Designing a minibinder for a willow leucine-rich repeat protein

The target is the leucine-rich repeat-containing N-terminal plant-type domain-containing protein from Salix.

Target sequence, possibly a single domain: MCSRVSDNNLNGTVPEFIGRWTQLQKLGLCATGLQGPIPRAIFLLENLTDLRISDTPGPEFPLPKVPNKMKYLVLRNINLNGTIPKEAWNVETTLDLTFNKLVGGLPSNKIRRKFTFLSGNLLTGTVAESFIQSNQYL

Starting binder: GPVMVFLPAVGPDEYLVAALTADDSPVVRYIRVRADGDDPVVLRSVERPRPSDDPWDFDFEEALRLLR

Structure prediction before any mutation:
């Protein structure tokens, strides 16, 4: 979708002013021509239910605490590092953290979310049976 | 609720944004914004019918043409 812009010489950083729109419920960053750092203020937008950021080159950063109303969190190929914070596992419908540099293990508790995508990371450890039984997709 | 999608940068400190005031809004507003420091400045905007009911579906090439 975003790659339909024919001139990839357009460069810019993700603007900090996004964090000022505190009433936002859905935010998408079509990253062709945009680069990080991803403003941390985005993760303070308490009304977000839908956040989609993909293919945004930039410095590595840990995934901050996720707002508690989040239903769809897609953070694909944006150079996330560190472990997955516990609040991210509470995302209601879709958690997609594919193609990052996330480390650590998976939670042992039951998760009722419909879609979980974690491939292309550095996750380790034993997958608990209760986690497998509660997830439709790994 | 309010929806915003940031499109690829259109120049230094300039952005094209597709915005809905609500999920069921009949129109999308395409906005060309310049970031002078921390404050956004709207340079131009235009409203168009939405291509579909999908809040992530916009006609980005039309928006670029209209906001040049």
């Amino acid at each position: 979708m975003c790659s339909r812009v024919s001139d990839n010489n357009l460069n810019g950083t993700v603007p900090e002013f996004i964090g000022r729109w505190t009433q936002l419920q859905k935010l998408g960053l079509c990253a062709t021509g945009l680069q990080g750092p991803i403003p941390r203020a985005i993760f303070l937008l308490e009304n977000l239910t839908d956040l989609r950021i993909s293919d945004t080159p930039g410095p590595e950063f840990p995934l901050p605490k996720v707002p508690n109303k989040m239903k769809y969190l897609v953070l694909r190929n944006i150079n996330l590092n560190g472990t997955i914070p516990k609040e991210a596992w509470n995302v209601e419908t879709t958690l997609d953290l594919t193609f990052n540099k996330l480390v650590g293990g998976l939670p042992s508790n039951k998760i009722r979310r419909k879609f979980t995508f974690l491939s292309g990371n550095l996750l380790t450890g034993t997958v608990a049976e209760s986690f497998i039984q509660s997830n439709q997709y790994l | 609720g309010p929806v915003m999608v940031f499109l690829p940068a259109v120049g230094p400190d300039e952005y094209l944004v597709a915005a809905l005031t609500a999920d069921d809004s009949p129109v999308v507003r395409y906005i060309r914004v310049r970031a002078d420091g921390d404050d956004p400045v709207v340079l131009r905007s235009v409203e168009r019918p939405r291509p579909s009911d999908d809040p992530w579906d916009f006609d980005f090439e039309e928006a670029l043409r209209l906001l040049r």

All structures and binding effects described here are computed predictions, and none has been measured.

1. What does M4V/F6E/D39R do? In the binder's first strand, Met4 rests on target Trp21 and Leu24, and Phe6 fills a hydrophobic patch around target Phe17, Ile18 and Leu29. Binder Asp39 forms a salt bridge with target Arg20. Prediction: the calculation strongly disfavors this mutant. The binder shifts, Val4 meets target Lys26, Glu6 leaves the patch, and Arg39 faces a like charge. Putting a carboxylate on a greasy surface is a plausible cause, though no replacement is isolated.

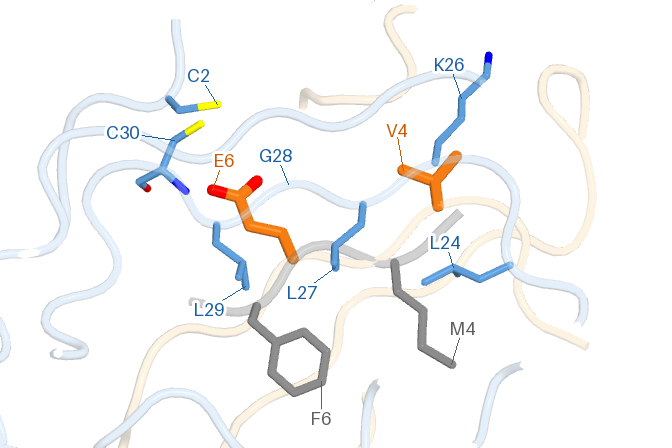
F6E and M4V near target Leu24 and Lys26 to Cys30, with old side chains gray, new ones orange and target residues blue. In every panel, a dashed line is a polar contact in that particular model; the description keeps to bonds found in a majority of the models.

2. How does P2A fare? Binder Pro2 lies against target Leu24 and Gln25, making backbone hydrogen bonds with Gln25 and Lys26. Prediction: less likely to bind, by the model. Ala2 keeps only the Lys26 bond, suggesting that proline's rigid ring helps seat this end of the chain.

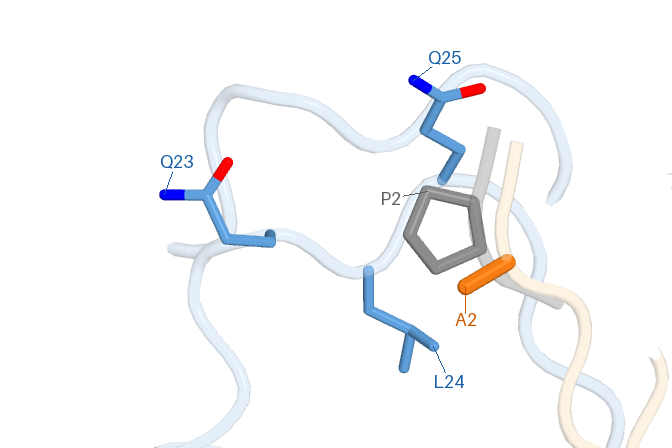
P2A beside target Gln23, Leu24 and Gln25.

3. What about M4F, where the binder's methionine covers target Trp21 and Leu24? Prediction: disfavored by the calculation. Phe4 keeps the same partners, but binder Pro2 loses target Leu24. The stiffer, bulkier ring may crowd its neighbor.

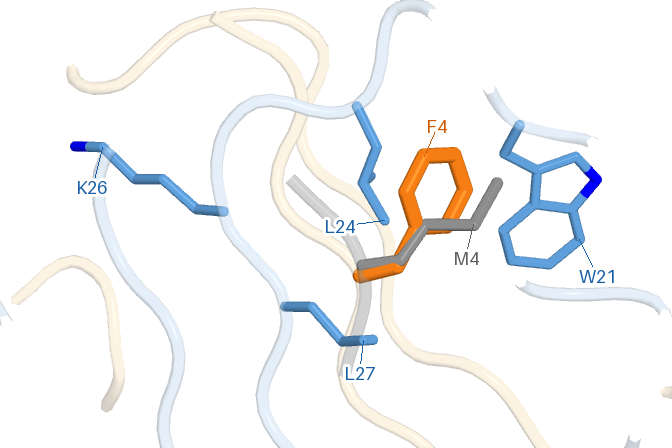
M4F with target Trp21, Leu24, Lys26 and Leu27.

4. What happens with D23N, in a binder loop whose aspartate forms a salt bridge with target Lys26? Prediction: the model makes binding less likely. Asn23 still hydrogen-bonds to the lysine and is nearly the same size, so the missing negative charge is the likely cost.

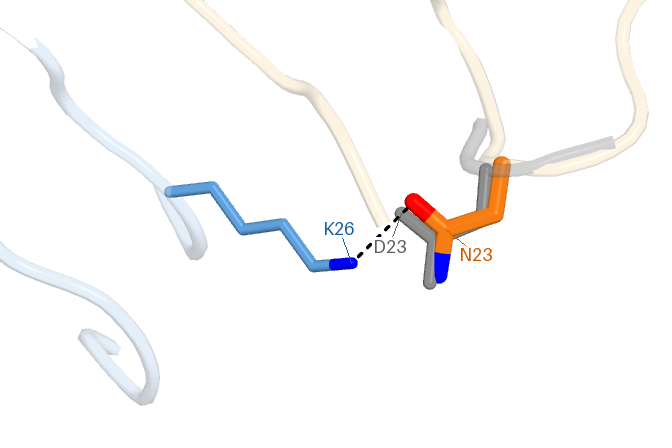
D23N beside target Lys26.

5. How does Y15R/P40H/W56R compare? Binder Tyr15 touches target Thr13, Pro15, Phe17 and Leu34, and binder Pro40 also meets Phe17. Binder Trp56 lies across target Lys26 to Gly28, Asp50 and Arg52. Prediction: strongly disfavored. The model cannot place the binder reliably, so new contacts are unknown. Trading two aromatic rings for flexible, charged side chains may remove too much packing.

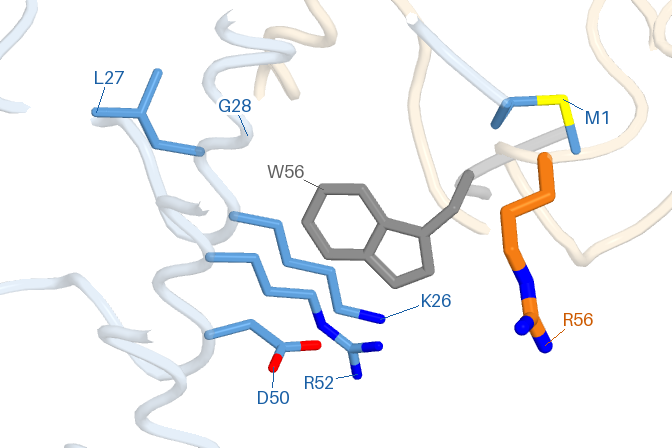
W56R, overlaid on the earlier pose, near target Lys26, Asp50 and Arg52.

6. Does E61R matter, at a binder helix position that grazes target Arg4? Prediction: about as likely to bind as before, so the starting design stays. Arg61 finds no lasting partner. Binder Ala9 gains a backbone hydrogen bond to target Thr32 while binder Phe6 loses one to target Cys30, perhaps an even trade.

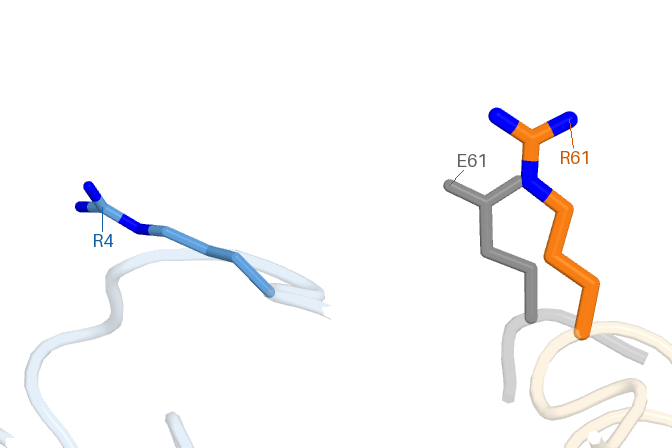
E61R near target Arg4.

7. What comes of P2S/V10A/W56Q? Binder Pro2 sits on target Leu24 and Gln25, binder Val10 brushes target Leu10, and binder Trp56 spans target Lys26 and Arg52. Prediction: far less likely to bind, by the model. No dependable binding arrangement emerges. Losing the broad tryptophan ring is again a suspect, although losing Pro2 may contribute.

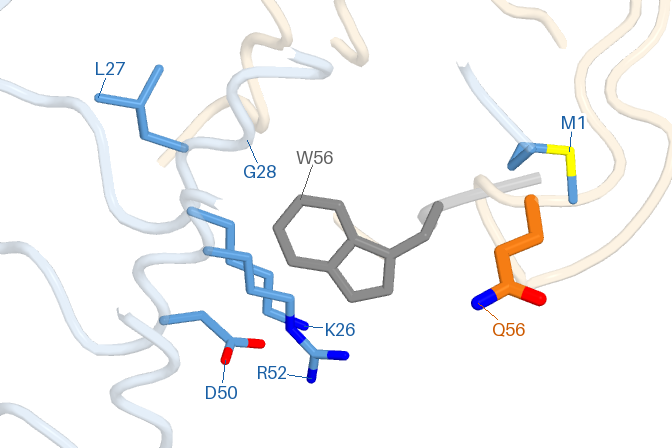
W56Q, overlaid on the earlier pose, near target Lys26, Asp50 and Arg52.

8. What does V27T/D36E/D39R do? Binder Val27 and Asp36 have no stable target contact, while Asp39 pairs with target Arg20. Prediction: favored by the calculation, and all three replacements carry forward into the best design so far. None of the new side chains steadily touches the target. Binder Ala9 gains a backbone bond to target Thr32, while contacts with target Cys30 and Gly28 are lost. The contacts do not explain the gain, but the Asp39 salt bridge appears dispensable.

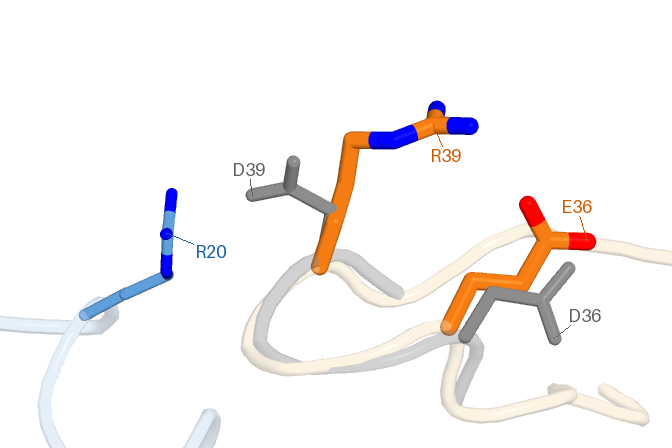
D39R and D36E with target Arg20.

9. What about P40E, where the binder's proline leans on target Phe17? Prediction: disfavored relative to the best design so far. Glu40 keeps Phe17 and adds packing and a hydrogen bond with target Trp21. However, binder Pro2, Phe6 and Ala9 each lose contact elsewhere, which may outweigh the local gain.

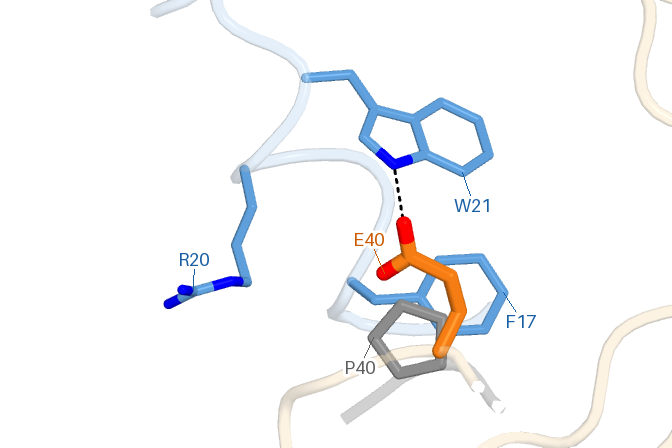
P40E among target Phe17, Arg20 and Trp21.

10. How does P2I/A9R/Y15F fare? Binder Pro2 contacts target Leu24 to Lys26, binder Ala9 meets target Asn11 and Thr32, and binder Tyr15 hydrogen-bonds to the target's Thr13 backbone. Prediction: much less likely to bind, by the model. Ile2 only skims Gln25, Arg9 bonds to Asn11 instead of Thr32, and Phe15 keeps its packing but lacks the hydroxyl for Thr13. These losses probably add up.

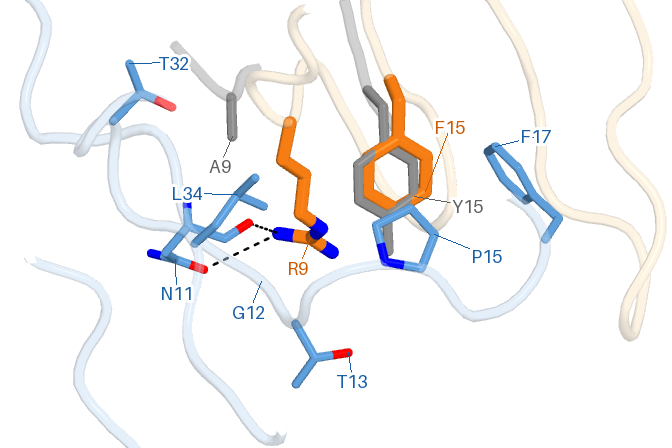
A9R and Y15F near target Asn11, Thr13, Pro15, Phe17 and Thr32.

11. What happens with D38F, where the binder's loop backbone hydrogen-bonds to target Arg20? Prediction: the calculation disfavors it. Phe38 loses that bond and rests against target Glu16. A nonpolar ring seems poorly suited to these charged neighbors.

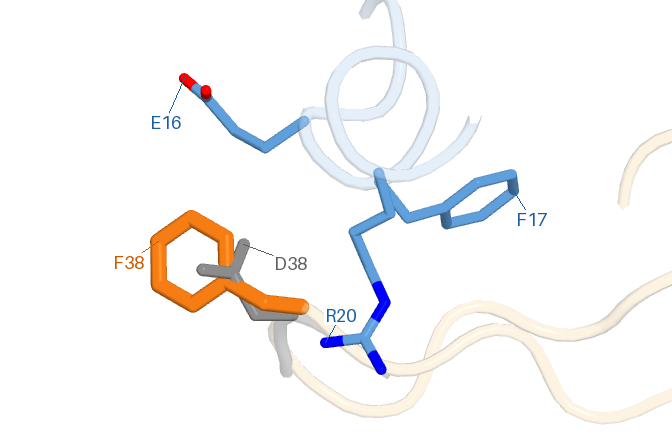
D38F beside target Glu16, Phe17 and Arg20.

12. What does P8R do, where the binder's first strand lightly touches target Ala31 and Thr32? Prediction: more likely to bind, by the model, making this the best design so far. Arg8 hydrogen-bonds to the target's Ser3 backbone and lies against its Cys30. The strand also slides by one residue: binder Val5 takes over Met4's place, and Leu7 takes over Phe6's. Proline cannot donate a backbone hydrogen bond, so removing it may help the strand as much as adding arginine does.

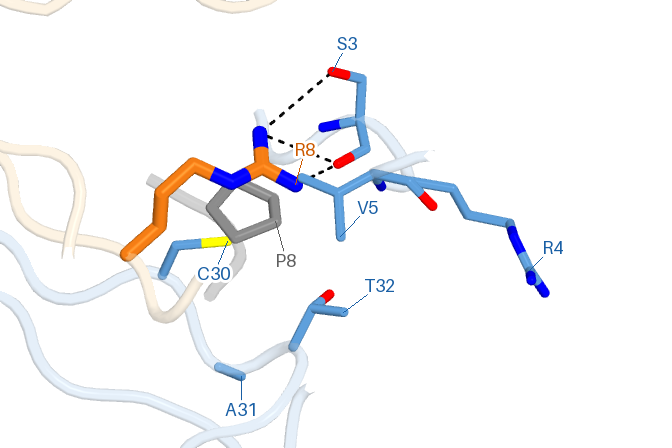
P8R near target Ser3, Cys30, Ala31 and Thr32.

13. How does Y15V compare? The binder's tyrosine bonds to target Thr13 and covers Pro15, Phe17 and Leu34. Prediction: strongly disfavored by the calculation. Val15 reaches only Leu34, and binder Phe6 and Leu7 also lose packing. Valine is probably too short to cover this patch or support the adjacent strand.

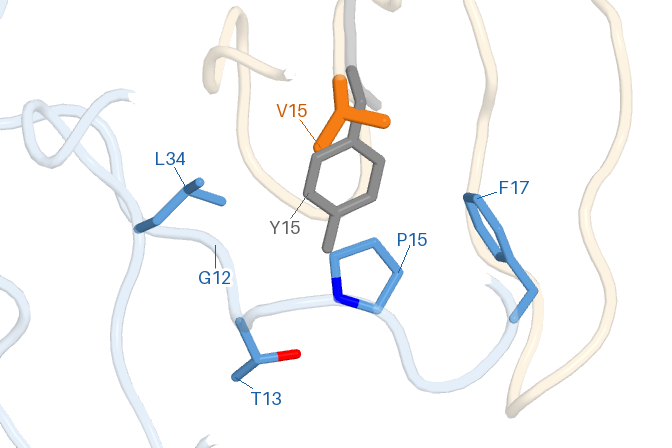
Y15V with target Thr13, Pro15, Phe17 and Leu34.

14. What comes of R8E/D38W/W56H? Binder Arg8 meets target Ser3 and Cys30, binder Asp38 now has a salt bridge with target Arg20, and binder Trp56 still covers its broad patch around target Lys26 and Arg52. Prediction: binding is far less likely in the model. Glu8 keeps both partners, but Trp38 trades Arg20 for target Glu16, and His56 retains only Arg52. The contacts point toward positions 38 and 56 without separating their effects.

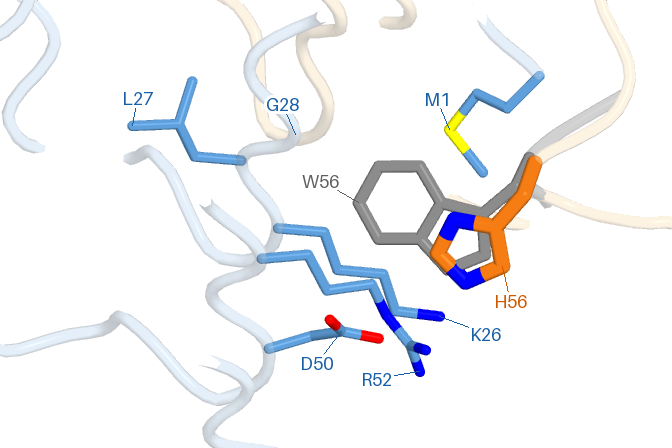
W56H near target Lys26, Leu27, Gly28, Asp50 and Arg52.

15. What about G1K/M4Y/L64R? Binder Gly1 bonds through its backbone to target Gln23, binder Met4 now rests on target Lys26, and Leu64 in the binder's helix has no steady partner. Prediction: heavily disfavored. Tyr4 adds a hydrogen bond to Lys26, but Lys1 loses Gln23, and binder Pro2 and Phe6 shed packing. The start of the chain may be less well seated.

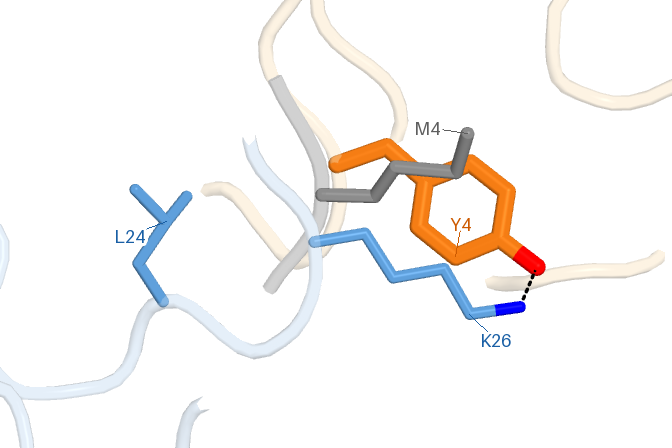
M4Y beside target Leu24 and Lys26.

16. How does M4F/L20A/W56F fare? Binder Met4 and Trp56 both touch target Lys26, with Trp56 extending to target Asp50 and Arg52, while binder Leu20 makes no lasting contact. Prediction: less likely to bind, by the model. Phe4 keeps Lys26. Phe56 gains a backbone bond to target Met1 but loses Lys26 and Asp50. The smaller ring may cover too little, though the other replacements could share the cost.

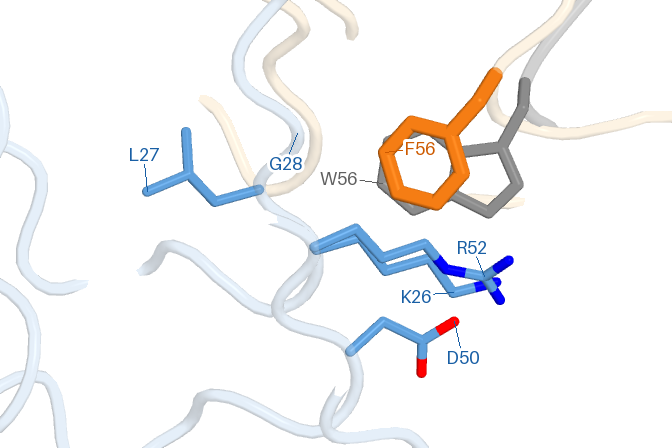
W56F near target Lys26, Leu27, Gly28, Asp50 and Arg52.

17. What does M4I/F6L/D23E do? Binder Met4 and Asp23 engage target Lys26, and binder Phe6 now lies on target Met1, Cys2 and Gly28 to Cys30. Prediction: neither favored nor disfavored, and not carried forward. Ile4 keeps the packing, Glu23 keeps the salt bridge, and Leu6 loses only target Leu29. Preserving each position's chemical character seems sufficient here.

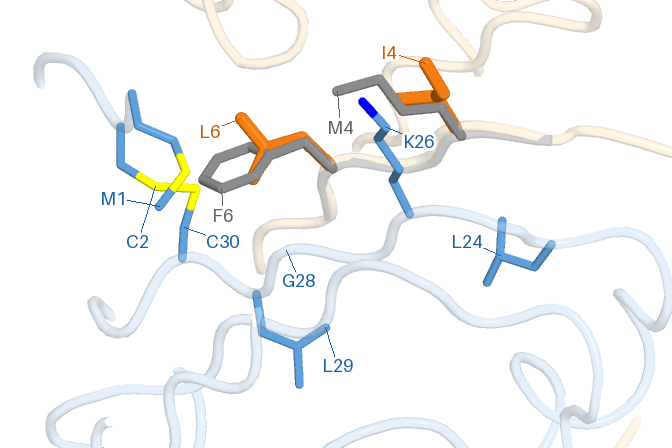
F6L and M4I near target Met1, Cys2, Lys26 and Gly28 to Cys30.

18. What about M4V alone, with the binder's methionine lying on target Lys26? Prediction: essentially unchanged, so Met4 stays. Val4 still reaches the lysine, although binder Phe6 loses target Cys2. In this strand alignment, a small hydrophobic residue appears adequate.

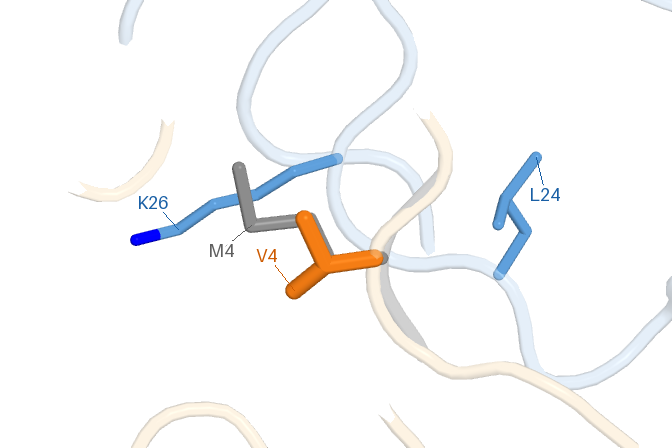
M4V beside target Leu24 and Lys26.

19. What happens with L7F/V10L/L64K? Binder Leu7 sits among target Pro15, Phe17, Ile18, Leu29 and Leu34. Binder Val10 grazes target Leu10, and binder Leu64 has no stable contact. Prediction: the calculation strongly disfavors this mutant. Phe7 adds target Trp21 and Leu27 but loses Leu34, while binder Val5, Phe6 and Val17 lose packing. The ring may displace its neighbors. Leu10 and Lys64 gain no contacts for the binder, though a charge at 64 could disturb its fold.

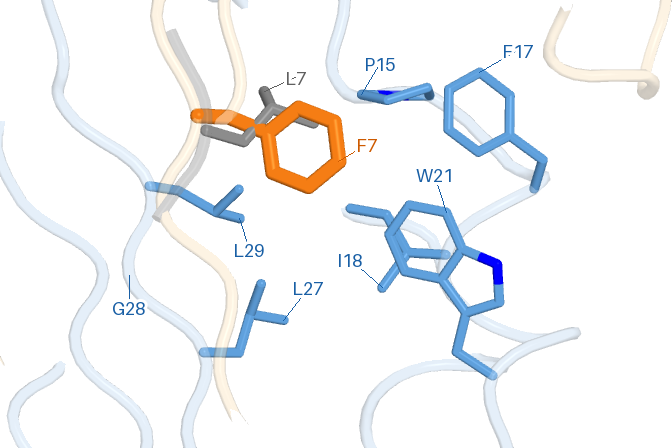
L7F among target Pro15, Phe17, Ile18, Trp21, Leu27 and Leu29.

The overall best design is mutant 12, carrying P8R/V27T/D36E/D39R. By the model, it is far more likely to bind than the start, and its interface is predicted with confidence.

Final binder: GPVMVFLRAVGPDEYLVAALTADDSPTVRYIRVRAEGDRPVVLRSVERPRPSDDPWDFDFEEALRLLR

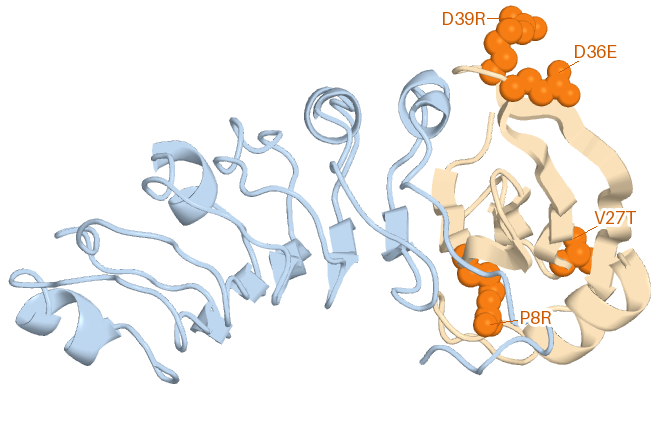
The final complex, with the target pale blue, the binder pale orange and side chains that differ from the start as orange spheres.

The predictions favor a binder whose first strand pairs with the target backbone from Gln25 to Cys30, placing binder Val5 and Leu7 on the hydrophobic surface around target Phe17 and Trp21. Along the binder, they favor proline at 2, arginine over proline at 8, and nonpolar side chains at 4 and 6, with some freedom in size. Binder Tyr15 supplies both a ring and a hydrogen bond, and Trp56 supplies broad packing. Acidic residues at binder positions 23 and 38 suit target Lys26 and Arg20.

The predictions argue against shrinking binder Tyr15, neutralizing position 23, putting an aromatic ring at 38 or placing glutamate at 40. Every mutant with an aromatic residue at 4 is also disfavored. Replacing Trp56, enlarging Leu7 and charging position 6 or 64 look risky too, although that evidence comes only from combined replacements.